# Reading a minibinder's interface with NusB

The starting design is a 68-residue, three-helix minibinder set against the transcription antitermination protein NusB from Thiotrichaceae. Every structure and binding effect described here is computed, not measured.

Target sequence: MAKISPQQAYVAQRRVARKLSLMAMYQWQINAESFADIYTYYQVDESMASDLRKADNEYFKVLTETAMRDADDLDEKLIPFLDRPLDQIGPIEHAVLMLGLIELRDYPEVSFKTAVNEWVNLCKKFGPEQSFKFVNGVLDKLGTELRPHEKTAS

Starting binder sequence: NEEMEELVSQFKAALRKFLRGPKKGGKMPKSLDEIFEVLGWNEEEQEMVRERRRERLRELRRENREEQ

A model of the two together, with the target as the first chain:
Amino acid sequence: MAKISPQQAYVAQRRVARKLSLMAMYQWQINAESFADIYTYYQVDESMASDLRKADNEYFKVLTETAMRDADDLDEKLIPFLDRPLDQIGPIEHAVLMLGLIELRDYPEVSFKTAVNEWVNLCKKFGPEQSFKFVNGVLDKLGTELRPHEKTAS
Amino acid sequence: NEEMEELVSQFKAALRKFLRGPKKGGKMPKSLDEIFEVLGWNEEEQEMVRERRRERLRELRRENREEQ
């Protein structure tokens, strides 16, 4: 049996935190639920509680609360990089873009490539077919502006 | 308004069923319309929830911006 290193556990915990942040932002936008109500639901629902136990809960909370707090500023920053009006962006794509922007802006320990890949993969899994291509293009442009010293957005 | 509260409750419950899917989850509804279809709602019911959601989300965005 393979053992999980501390670094592998750290990465896995943050990956689950990103997924929970996406789901929370989706619920916030689609159903107009507060973070407090969403978090309470995650604690009592068997499936969501399982993810909470696996996640880096502090990262989940900080990503989600930052996105909710900064939502207007994030939207304003996103708009110049979009090829369509914001109201034509689906809720999964919109949430991924907001969270991806926060990670690129605020978390230099996460590389440009890692941030883009993680958020694009979540959009591929949960979003409409082919929507991940749009998200990839926008995050690449954002990362090039926010991370000018990181060579090549590969 | 009891009718509005009941519609909102039904919408929330329908959305939560998508969240409780398989361990890996599945595709999330891409719009309110997909959830309205699952509920079988008419145009009047849909519009009541759209307006309530729009108003509530505007309030949440303001409240979140002001929280510490």

Binder helices 1 and 3 flank the target helix carrying Y26 to N31, while helix 2 touches target I30. The loop after helix 1 follows target K124 to P128, and helix 3 extends to the target's acidic D72 and D75. Each step makes one or two changes to the incumbent, the best binder so far.

## Helix 3 and the contacts across from it

Step 1. What does R53Y do in helix 3?

Result: Predicted affinity is much lower. Binder R53 hydrogen-bonds to the backbone of target Q29 and I30, whereas the variant cannot be placed reliably. A rigid ring may fit poorly at this helix end.

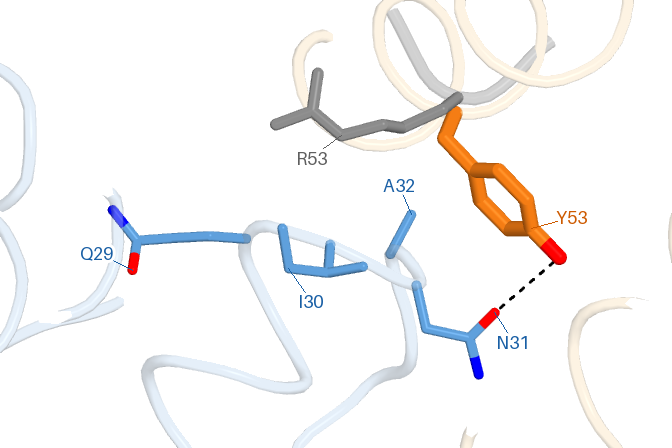
R53Y near target Q29, I30 and N31, with the old side chain gray, the new one orange and target residues blue. These views use one predicted model apiece and draw its polar contacts as dashes; only those that persist from model to model count as bonds in the text.

Step 2. How do K24E in helix 1 and N64D in helix 3 fare?

Result: The calculation strongly disfavors them. Binder K24 grazes target K125, and binder N64 hydrogen-bonds to target W28 and touches M68. The variant has no dependable pose, so neither change can be singled out.

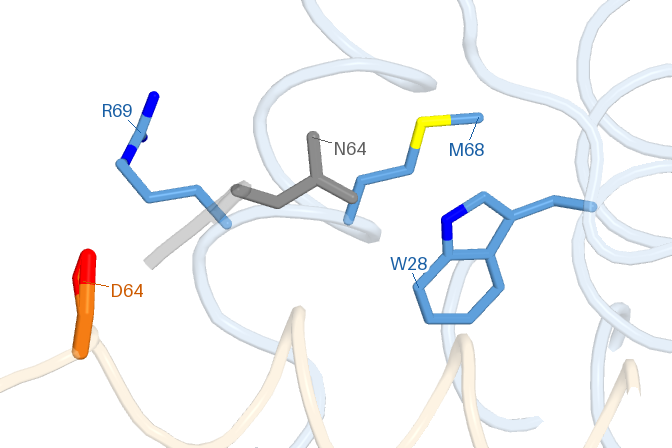
N64D, laid onto the earlier design's pose, beside target W28, M68 and R69.

Step 3. What follows from R20A in helix 1 with K30R in the loop?

Result: Predicted affinity falls sharply. Binder R20 rests against target D45, which alanine scarcely reaches, while either residue at binder position 30 meets target P128. Shortening position 20 may be the cost, but that change is not tested alone.

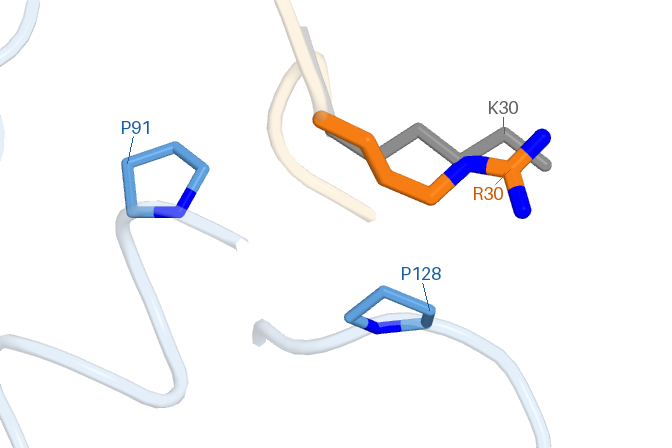
K30R with target P91 and P128.

Step 4. What about F11W in helix 1 with L57I in helix 3?

Result: This pair is heavily disfavored by the calculation. Binder F11 lies against target N31, and binder L57 against target W28 and Q29. A larger ring or a branch nearer the backbone might disturb the fit, but no reliable pose shows how.

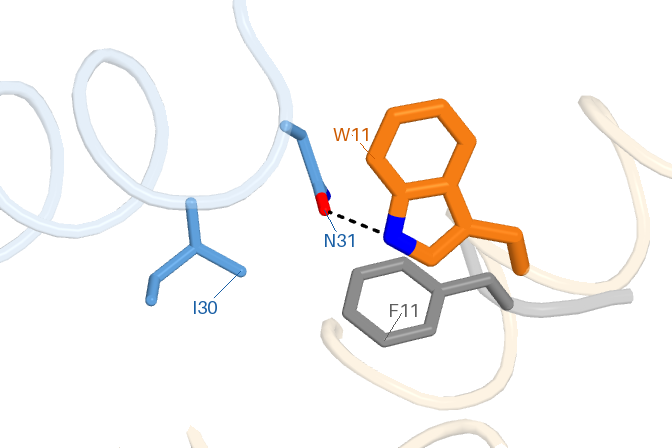
F11W with target I30 and N31.

## Helix 1 and its neighbors

Step 5. Does K12R in helix 1 make a difference?

Result: Predicted affinity is higher, and K12R enters the incumbent. Both side chains lie against target E33, whose negative charge suits either. Elsewhere, binder L19 gains contact with target M23, and binder R61 stops leaning on target A71. These shifts do not clearly explain the gain.

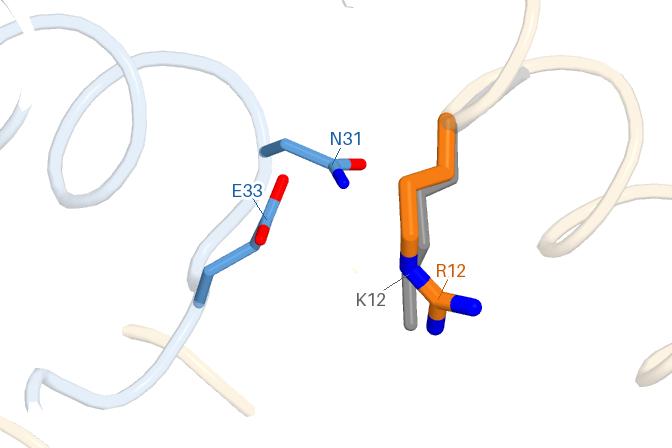
K12R with target N31 and E33.

Step 6. How does the design respond to K24N in helix 1 and P29E in the loop?

Result: Its predicted affinity is far lower. Binder K24 only skims target S47 and K125, while the backbone of binder P29 hydrogen-bonds to target Y26. The variant's placement is uncertain; proline's ring may help hold the loop in shape.

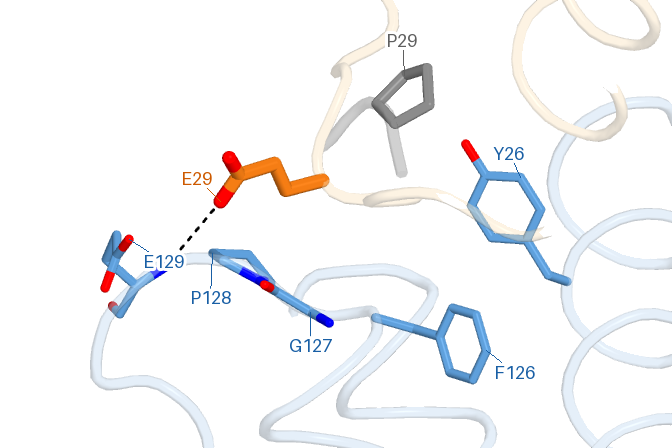
P29E with target Y26, F126 and P128.

Step 7. What happens with L19M in helix 1?

Result: The change is strongly disfavored by the calculation. Binder L19 nestles against target M23 and Q27, and methionine yields no trustworthy pose. Both are hydrophobic, so leucine's compact, branched shape probably matters.

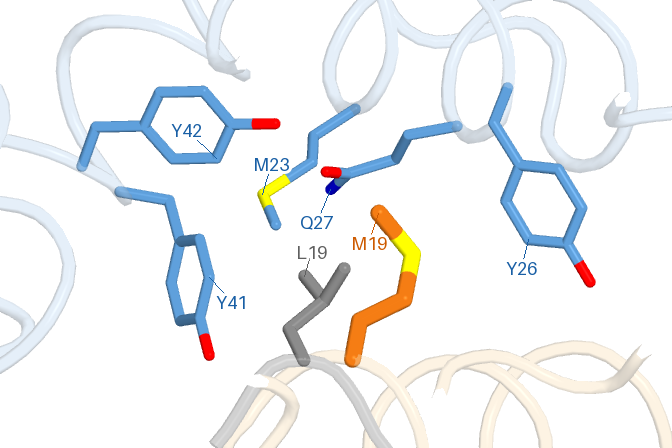
L19M among target M23, Y26 and Q27.

Step 8. What comes of L15T in helix 1 with R53L in helix 3?

Result: The calculation favors the pair, and both are carried forward. Binder L15 touches target Y26, Q27, I30 and N31; threonine keeps Y26 and N31 and adds a hydrogen bond to the latter. Binder L53 gives up arginine's bonds to the target backbone and rests against N31 too.

Binder F11 loses target N31, while binder R12 now touches it and hydrogen-bonds to the backbone of target N31 and A32. This new polar network may outweigh the lost bonds, though neither change earns the credit alone.

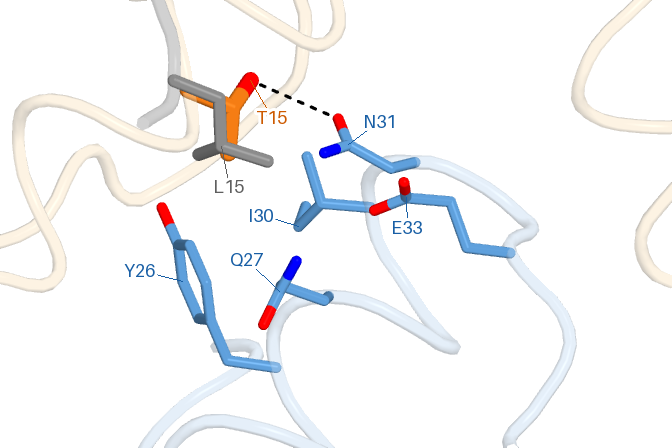
L15T with target Y26, I30 and N31.

Step 9. What is the effect of F11A in helix 1?

Result: Predicted affinity is about level, and the incumbent keeps F11. Its ring now contacts target I30, whereas alanine merely brushes target N31. The ring therefore seems dispensable in this design.

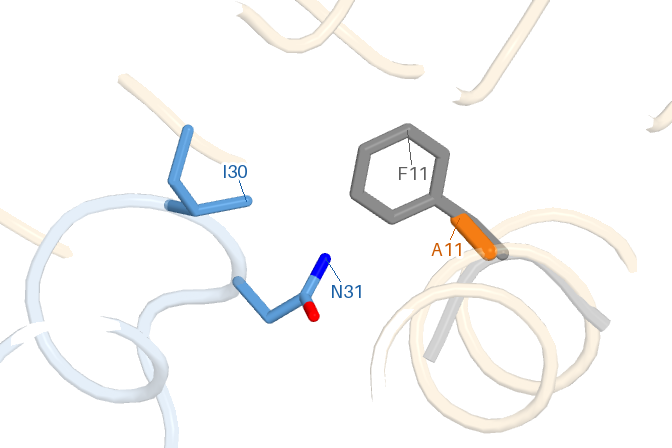
F11A with target I30 and N31.

## The loop and the flanking helices

Step 10. How do P22A in helix 1 and M28L in the loop turn out?

Result: Predicted affinity rises, and both join the incumbent. Binder position 22 still touches target F126. Binder L28 keeps methionine's contacts with target Y26, I92 and F126, and restores the starting design's backbone-to-backbone hydrogen bond with F126. Binder K23 also gains contact with target M23 and hydrogen bonds to target S47. Removing proline may relax the helix, or leucine may suit the hydrophobic patch better.

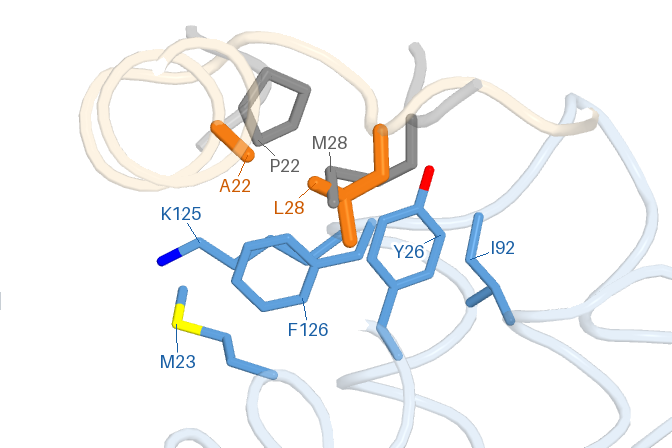
M28L and P22A with target Y26, I92 and F126.

Step 11. What do P29D in the loop and I35A in helix 2 do?

Result: They are greatly disfavored by the calculation. Binder P29 bonds through its backbone to target Y26, and binder I35 lightly touches target Y26 and I30. Without a credible pose for the variant, a less well supported loop is only a possibility.

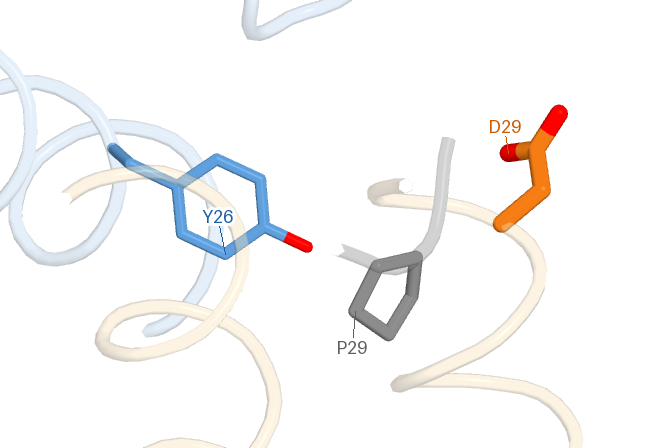
P29D, laid onto the earlier design's pose, near target Y26.

Step 12. What about K30W in the loop with L60Q in helix 3?

Result: Predicted affinity drops steeply. Tryptophan keeps lysine's contact with target P128 and adds G127, but binder K27 and L28 lose their hydrogen bonds to target G127 and F126, respectively. Glutamine trades leucine's fit against target A32, E33 and S34 for hydrogen bonds to target W28 and A32, and binder N64 gains one to target M68. New polar bonds may not repay the lost packing and loop bonds.

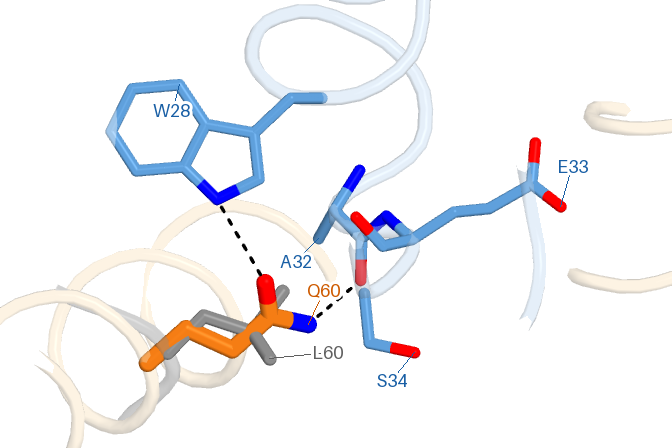
L60Q with target W28, A32, E33 and S34.

Step 13. How does L57A in helix 3 fare?

Result: The calculation is essentially indifferent, so L57 stays. Leucine lies against target W28 and Q29, while alanine only just reaches target A32. Those leucine contacts apparently contribute little.

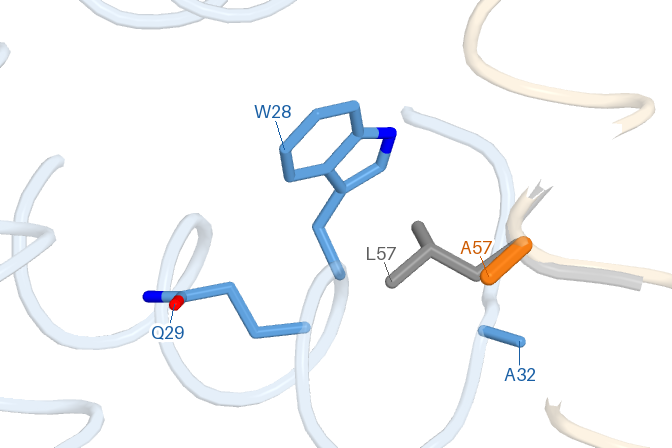
L57A with target W28, Q29 and A32.

Step 14. What does reversing a charge with K23E in helix 1 do?

Result: Predicted affinity hardly moves, and K23 remains. Lysine forms a salt bridge with target D51 and hydrogen bonds to target S47. Glutamate loses these and sits near D51's like charge, but pairs with target K19. Both touch target M23 and M48, so the new salt bridge may offset the losses.

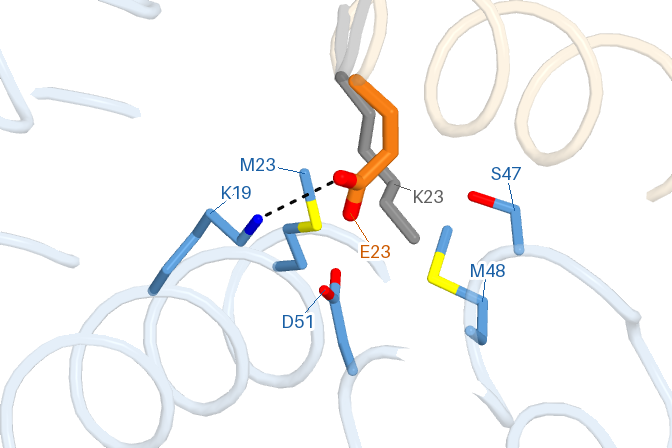
K23E with target K19, S47 and D51.

Step 15. What follows from P29Q in the loop with E67R in the tail?

Result: Much lower predicted affinity. Glutamine loses proline's backbone bond to target Y26 and only grazes target P91. Binder E67 faintly contacts target R69, and its replacement finds no lasting partner. Binder R20 also leaves target S47. The loop change is the likelier cause, though it is not isolated.

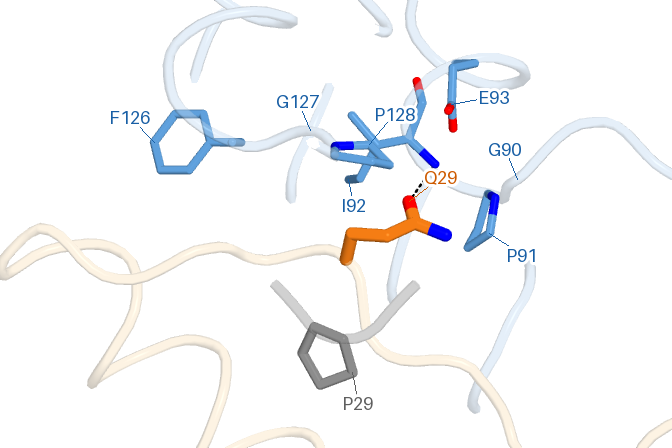
P29Q with target P91, I92 and F126.

Step 16. How do R20I in helix 1 and G26E in the loop compare with the incumbent?

Result: Predicted affinity is much the same, and neither is kept. Isoleucine exchanges arginine's hydrogen bond to target Y41, salt bridge with D45 and contact with S47 for a hydrophobic contact with target M48. Binder G26 skims target K125, while glutamate makes no consistent contact.

Binder L19 gains target Y26, and a hydrogen bond to target K125 passes from binder K27 to K23. Binder L28 loses its backbone bond to target F126. The gains and losses may roughly cancel.

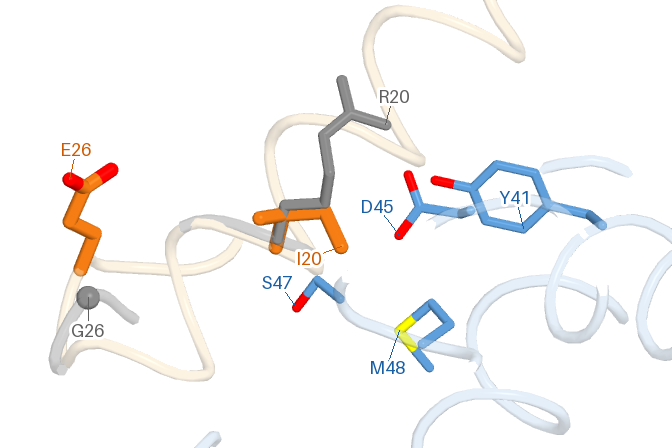
R20I and G26E, with target Y41, D45, S47 and M48.

## The whole interface

The overall best design comes from step 10 and carries K12R, L15T, P22A, M28L and R53L. Its predicted affinity is far higher than the starting design's, and its interface is modelled with confidence.

Final binder sequence: NEEMEELVSQFRAATRKFLRGAKKGGKLPKSLDEIFEVLGWNEEEQEMVRERLRERLRELRRENREEQ

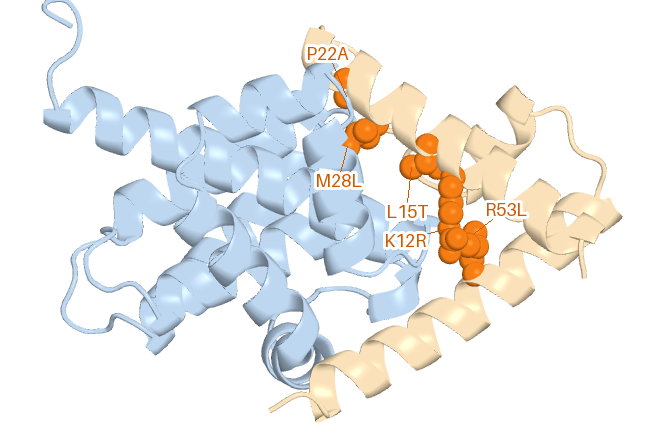
The final complex, with the target pale blue, the binder pale orange and side chains that differ from the start as orange spheres.

Around target N31, the predictions favor hydrogen-bonding side chains at binder positions 12 and 15, arginine and threonine, together with leucine at 53. They also favor compact hydrophobic contacts: binder L19 against target M23 and Q27, and binder L28, paired with A22, at the patch around target F126.

On helix 3, the model retains binder L60 against target A32 to S34, binder N64 bonded to target W28, and binder R61 and R65 at the acidic target patch of D72 and D75, though none is tested alone. Binder positions 11 and 57 each tolerate alanine, 23 accepts either charge, and 20 accepts isoleucine alongside G26E.

The predictions argue against methionine at binder position 19 and tyrosine at 53. They also favor keeping binder P29, since every variant replacing it is strongly disfavored, although each carries a second change.